The target is a response regulatory domain from a Bacteroidota protein. The binder, a nanobody, sits where helices meet the edge of a β-sheet, on a surface that mixes hydrophobic and charged side chains.

Target sequence: MKKILIVDDEPNIVMSLEYTFKKNNFEVFIARDGQEALDILKNQLPDIIILDVMMPMVDGYSTLEQIKQEPRLENCKVIFLSAKNKEKDIEKGLSLGANLYITKPFSLKKLVEQAQELLN

Starting nanobody: EVQLVESGGGLVQPGGSLRLSCAASGRLYGVISAGWYRQAPGKGRELVAGIDLRKGEIGYADSVKGRFTISRDNAKNTLYLQMNSLRPEDTAVYYCAFLTGLGNSGYGIYEMYWGQGTLVTVSS

Structure prediction before any mutation:
């Protein structure tokens, strides 16, 4: 069973992602901010992380930088899911090591397809 | 299947010059921009120079302005980085990269295609 960590502080997005990924046979972990995500990652090795950029306290860029410093997480795939849609924002996220950058608003169907493709 | 191959790296003395090349084979759809990034030991990748392929606008990191020049040859499908007045702090693996996407006005799915990297060492 594939493991996914969803990191986003928007309740409706988290609910939609959790429901959809559970229906696609994922074990789902949820964090509301970057620090909670890093705490979960101390004990869990998800196959993929959906990461929002704009979060209070520890933003998504800082969270990904810390993830990439951990050798045990080197195989984790990362998708940014963010309202920040300027080219510089997208380039920054991808240059930090995210596998994909998806802007809000987004298609749940396409997000699940992209996640599954990254894990194949 | 797209392959990006960097060449032109090597060992050079401070004040010297190198010209990096990046040949793209295969088809990249939805290309927005192209650029050169570098990664020094223990540091993250940083943008060095970029071209917006839709508008032709060019940008440089402050640390390389006036010393580096990005250019491209559309007929040869090749991206270049001319590096002059090299300094030890320019030592890094250099990567060419192409940003692709299919989104409408910033909505969509974006991916970066990376080359394999070419090592540039600036040392006495």
């Amino acid at each position: 069973m594939k493991k996914i960590l969803i990191v986003d502080d928007e309740p409706n997005i988290v609910m939609s992602l959790e429901y959809t990924f559970k229906k696609n046979n994922f074990e789902v972990f949820i964090a509301r901010d970057g620090q909670e995500a890093l705490d979960i990652l101390k004990n869990q090795l998800p196959d993929i992380i959906i990461l929002d950029v704009m979060m209070p306290m520890v933003d998504g860029y800082s969270t990904l930088e810390q993830i990439k410093q951990e050798p045990r997480l080197e195989n984790c795939k990362v998708i940014f899911l963010s309202a920040k849609n300027k080219e510089k924002d997208i380039e920054k996220g991808l240059s930090l090591g995210a596998n994909l950058y998806i802007t809000k608003p987004f298609s749940l169907k396409k997000l699940v397809e992209q996640a599954q493709e990254l894990l194949n | 299947e797209v392959q990006l191959v960097e060449s032109g790296g090597g060992l050079v003395q401070p004040g010297g010059s190198l010209r990096l090349s990046c040949a793209a084979s295969g088809r990249l759809y939805g290309v927005i921009s192209a650029g050169w990034y570098r990664q020094a030991p223990g540091k993250g990748r940083e943008l060095v120079a970029g071209i917006d392929l839709r508008k032709g606008e060019i940008g440089y990191a402050d640390s390389v302005k006036g010393r580096f020049t990005i250019s491209r040859d559309n007929a040869k499908n090749t991206l270049y980085l001319q590096m002059n007045s090299l300094r030890p702090e320019d030592t890094a693996v250099y990567y060419c990269a192409f940003l692709t996407g299919l989104g409408n006005s910033g909505y969509g799915i974006y991916e970066m295609y990376w080359g394999q990297g070419t090592l540039v060492t600036v040392s006495s």

Every structure and binding effect here is inferred by computation, not observed. Numbering runs sequentially along each chain, without an antibody scheme.

The site includes target helix residues E87, I90, E91, L94, S95, K110 and Q114, and the strand from L100 to T103. The nanobody's CDR3 pairs with that strand, while its framework residues Y37 and W114 rest on target S95. Each trial mutates the incumbent, the best nanobody so far.

Q: In CDR3, Y107 rests on target P105. What does Y107D do?

A: It is predicted to be neutral, so the incumbent stays. D107 forms a salt bridge with target K110, but binder I109 loses contact with that lysine, so the changes may cancel.

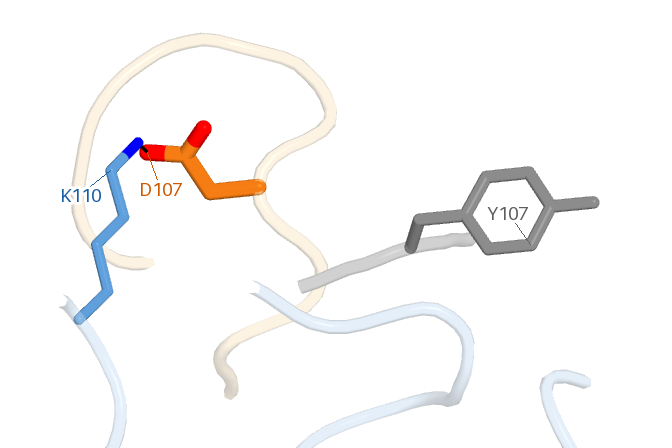
Y107D beside target K110, with the old binder laid onto the new pose (old side chain gray, new orange, target blue). Here and below, any dashes link polar atoms that lie close in one sampled model; the discussion ignores those that don't recur across predictions.

Q: CDR3's S105 has no steady contact, and G108 makes a backbone hydrogen bond with target T103. How do S105H and G108S fare together?

A: No real change is predicted, and neither is kept. H105 finds no lasting partner, and S108 preserves the backbone bond, which apparently does not require glycine.

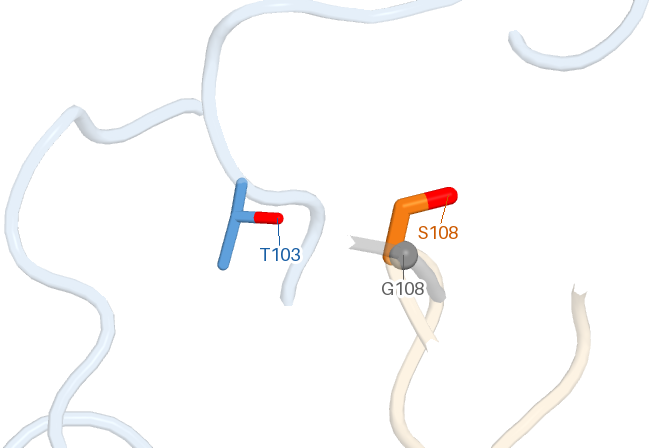
G108S with target T103.

Q: L99, in CDR3, lies against target E87 and E91. What follows from L99Y?

A: A predicted loss. Y99 contacts target E87, I90 and L94, while binder S33, I109 and Y110 each give up a contact. The hydroxyl may be awkward to accommodate there.

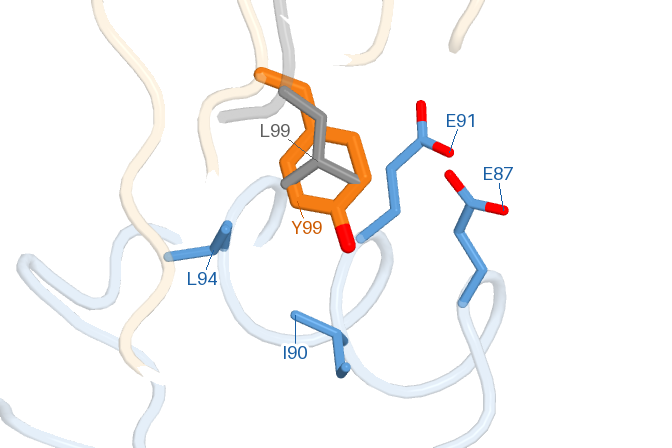
L99Y with target E87, I90, E91 and L94.

Q: S33, in CDR1, hydrogen-bonds to target E87 and E91, while CDR3's G106 has no steady contact. What about S33V with G106D?

A: The pair is predicted to be neutral and is not kept. V33 only grazes the glutamates, and D106 brushes target P105. The serine's hydrogen bonds seem dispensable, unless D106 compensates.

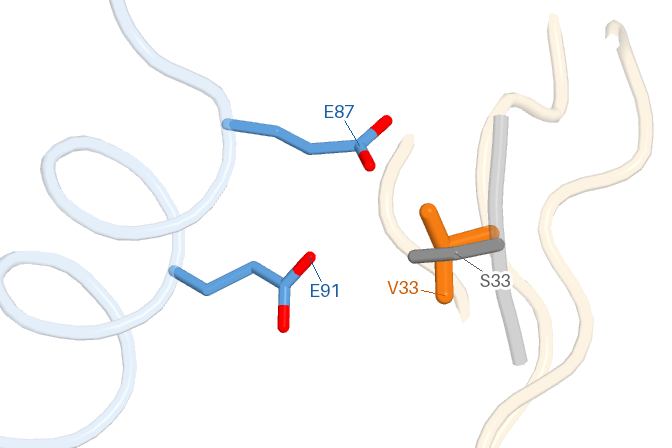
S33V with target E87 and E91.

Q: In CDR3, Y110 touches target I90, Y101 and T103, pairing backbones with Y101, and M112 touches target E91 and L94. What happens with Y110I and M112W?

A: The predicted loss is large, and the binder cannot be placed reliably. Removing one ring and adding a bulkier one nearby may spoil the fit, but their effects cannot be separated.

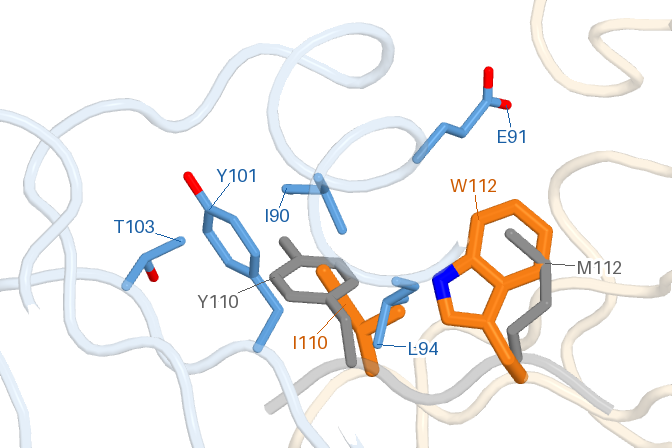
Y110I and M112W laid onto the earlier pose, with target I90, E91, L94, Y101 and T103.

Q: Y107 touches target P105, and CDR3's I109 nestles against target I102, K110 and Q114. What do Y107L and I109Q do?

A: Together they are predicted to be deleterious. L107 meets target F106, and Q109 retains only target I102. Reduced hydrophobic packing at 109 is a plausible cause, though either mutation could contribute.

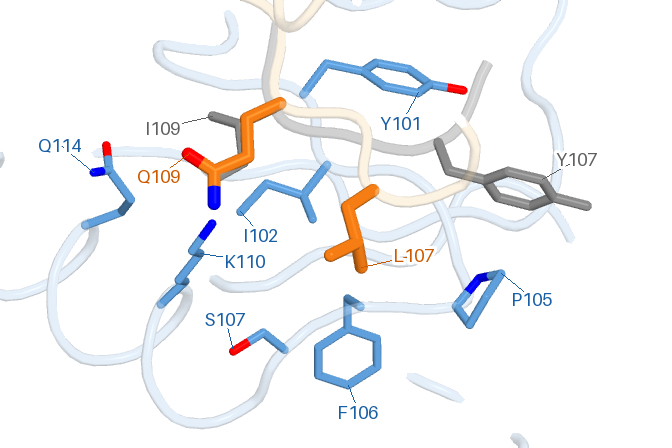
Y107L and I109Q near target I102, P105, F106, K110 and Q114.

Q: G106 lacks a steady partner, and M112 lies on target E91 and L94. How does G106L with M112H fare?

A: It is predicted to be strongly deleterious, leaving no trustworthy pose. A polar ring may suit target L94 poorly, or losing glycine may strain the loop.

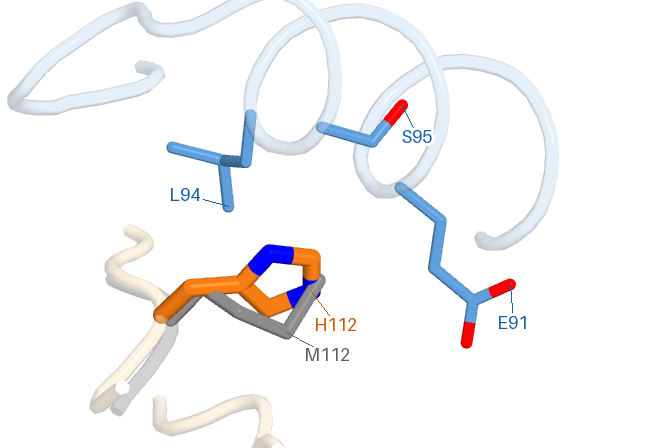
M112H with target E91, L94 and S95.

Q: L99 still touches target E87 and E91. What is the effect of L99F?

A: A predicted gain, and this variant becomes the incumbent. F99 keeps both contacts and adds target I90 and L94, while binder M112 gains target S95. Binder S33 and D52 move away from target E87, and I109 from target K110. The ring probably covers the hydrophobic helix face better than leucine, without the burden of tyrosine's hydroxyl.

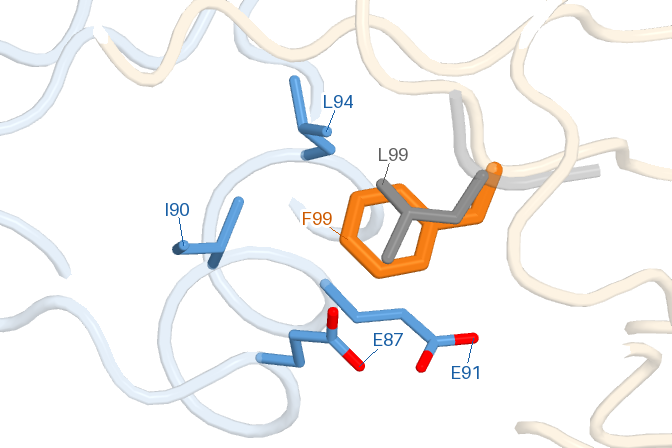
L99F with target E87, I90, E91 and L94.

Q: I109 now rests on target I102. What does I109P do?

A: Proline is predicted to be deleterious. It touches target L100 and Q114 instead, and binder G108 loses its backbone bonding to target T103. The rigid ring likely distorts the strand pairing.

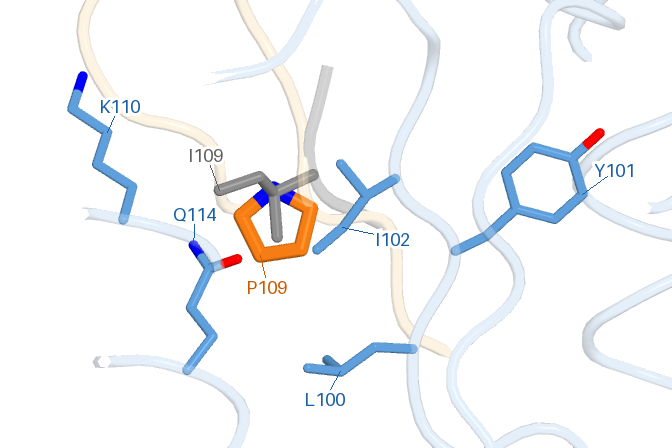
I109P with target L100, I102, K110 and Q114.

Q: I109 contacts target I102, and M112 contacts target L94 and S95. What comes of I109Q with M112E?

A: A large predicted loss, with no dependable pose. Both replace hydrophobic side chains with polar ones, and E112 may also be repelled by target E91.

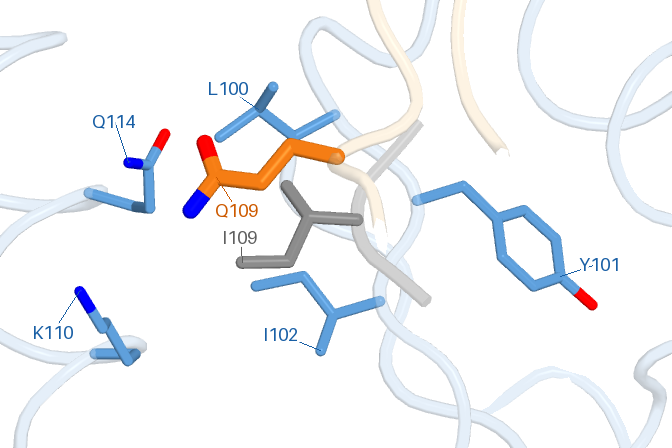
I109Q laid onto the earlier pose, with target L100, I102, K110 and Q114.

Q: S33 hydrogen-bonds to target E91. What about S33D?

A: It is predicted to be strongly deleterious. The binder adopts a different pose, with D33 against target P11. Repulsion from target E87 and E91 is the likely cause, since a variant with uncharged valine here is tolerated.

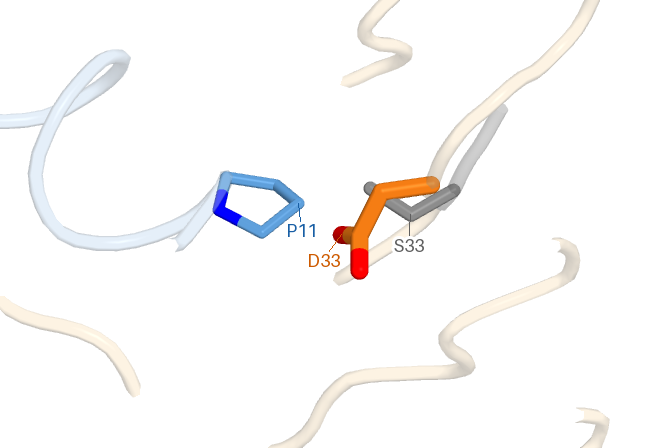
S33D near target P11, with the old binder laid onto the new pose.

Q: CDR1's I32 touches target E87, and CDR3's E111 touches target L100. How do I32L and E111T fare?

A: The prediction is neutral, so the incumbent stands. T111 hydrogen-bonds to the backbone of target N99, but L32 scarcely reaches E87 and binder G108 loses a bond to target T103, perhaps offsetting it.

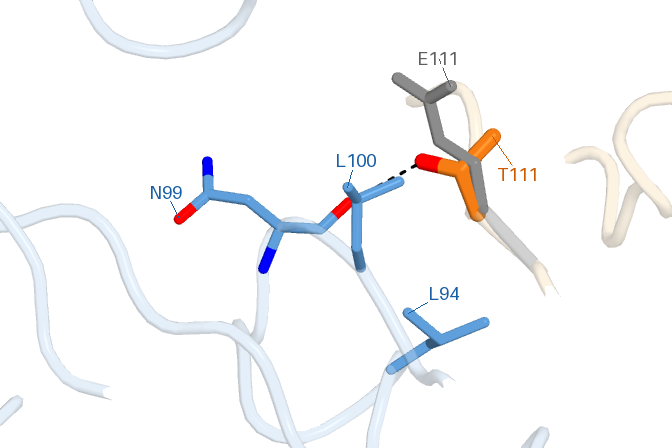
E111T with target L94, N99 and L100.

Q: M112 sits on target L94 and S95. What does M112K do?

A: The result is a large predicted loss. K112 touches L94, forms a salt bridge with target E91 and hydrogen-bonds to S95, while binder Y37 loses S95. The new bonds probably cannot repay the cost of partly burying a charge.

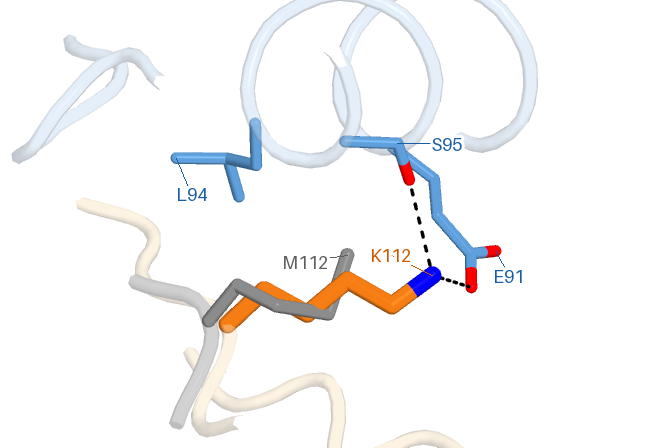
M112K with target E91, L94 and S95.

Q: Y110 touches target I90 and T103 and pairs backbones with target Y101. What follows from Y110M?

A: Methionine is predicted to be strongly deleterious. The backbone bond and I90 contact survive, but the T103 contact goes, and binder M112 leaves target S95. The broad ring seems to fill space between helix and strand that a slender chain cannot.

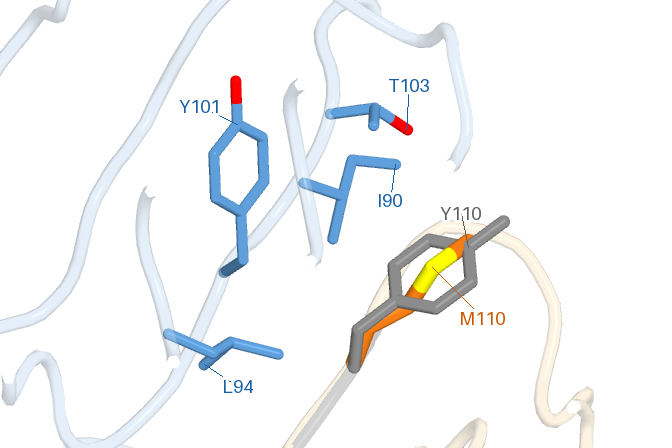
Y110M with target I90, L94, Y101 and T103.

Q: Y107 now just skims target T103, and E111 touches target L100. What do Y107D and E111T do together?

A: They are predicted to be beneficial, and both join F99 in the incumbent. D107 forms a salt bridge with target K110, and T111 hydrogen-bonds to the backbone of target N99, although binder D52 again approaches the like-charged target E87. The new bonds may secure both ends of the paired strand. Each mutation appears in an earlier neutral trial, in a different context, so neither earns sole credit.

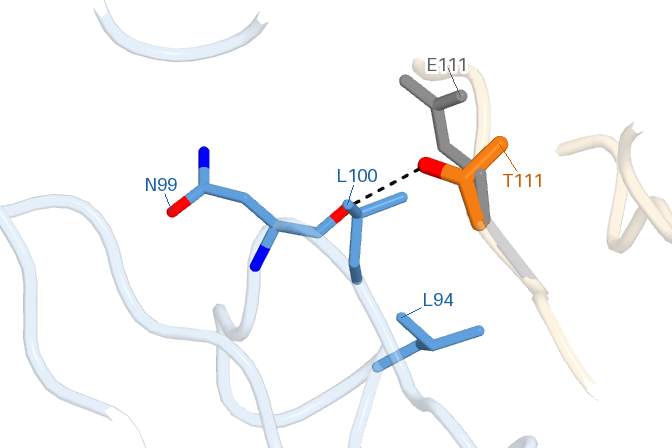
E111T with target L94, N99 and L100.

Q: CDR3's G103 has no steady contact, and M112 touches target L94 and S95. What about G103S with M112L?

A: The pair brings a predicted loss. S103 finds no partner and L112 keeps the same neighbors, so the contacts offer no explanation.

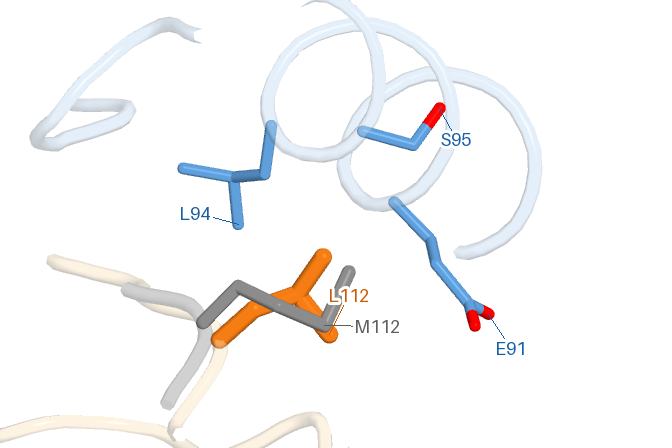
M112L with target E91, L94 and S95.

Q: S33 bonds to target E91, and M112 rests on target L94 and S95. How does S33T with M112L fare?

A: This is predicted to be deleterious, although those contacts persist and binder I32 gains target E87. M112L is shared with the previous trial, suggesting that branched leucine fits less well than flexible methionine, but it is never tested alone.

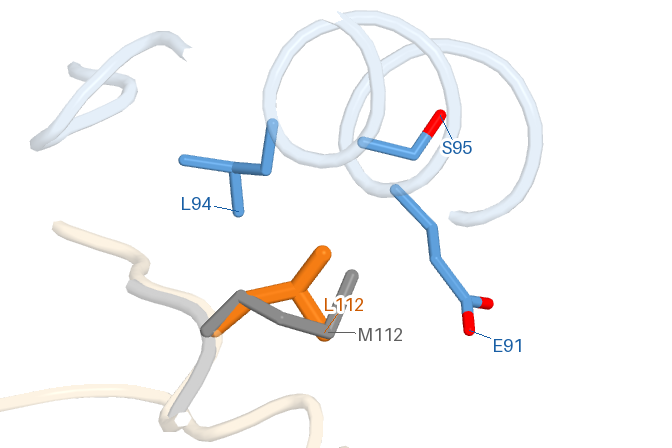
M112L with target E91, L94 and S95.

Q: G108 bonds through its backbone to target T103, and I109 touches target I102, K110 and Q114. What happens with G108W and I109T?

A: A loss is predicted. W108 only brushes the target strand, and the backbone bonding disappears. T109 touches target L100 and I102 and hydrogen-bonds to Q114, but leaves K110. Disrupted strand pairing or poorer packing could be responsible.

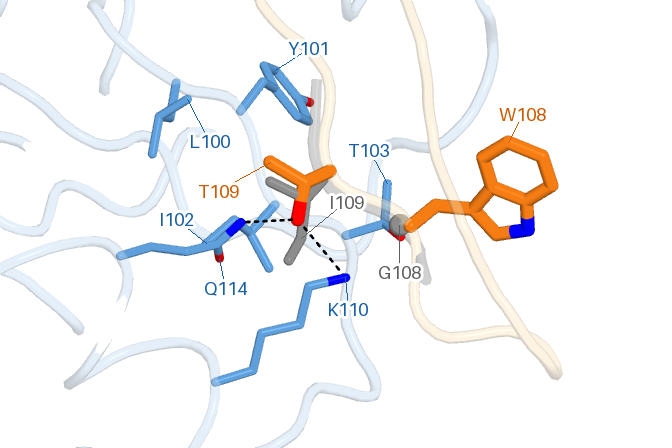
G108W and I109T with target L100, I102, T103, K110 and Q114.

The best design overall carries L99F, Y107D and E111T. It is predicted to improve on the start, and its interface is modelled with confidence.

Final nanobody: EVQLVESGGGLVQPGGSLRLSCAASGRLYGVISAGWYRQAPGKGRELVAGIDLRKGEIGYADSVKGRFTISRDNAKNTLYLQMNSLRPEDTAVYYCAFFTGLGNSGDGIYTMYWGQGTLVTVSS

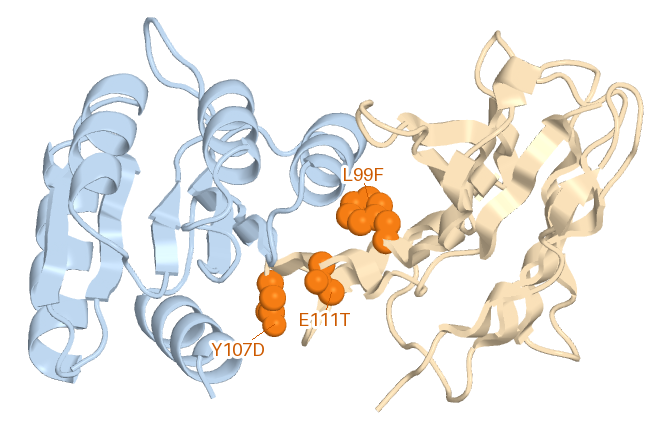
The final complex, with the target pale blue, the binder pale orange and side chains that differ from the start as orange spheres.

For this target, the predictions favor a CDR3 that pairs its backbone with target Y101 and T103 and brings hydrophobic side chains to the neighboring helices. On the binder, they favor phenylalanine at 99 over target I90 and L94, isoleucine at 109 against target I102, tyrosine at 110 against target I90, and methionine at 112 on target L94 and S95. Around that core, they favor D107 and T111 in combination, facing target K110 and N99. Binder 33 suits a small uncharged residue, and binder R54 supplies a salt bridge to target E87 in the final model.

The predictions disfavor tyrosine at binder 99, proline at 109, methionine at 110, a charge at 112 and an acid at 33. Variants with polar residues at 109 or tryptophan at 108 also fare worse, though always alongside another mutation.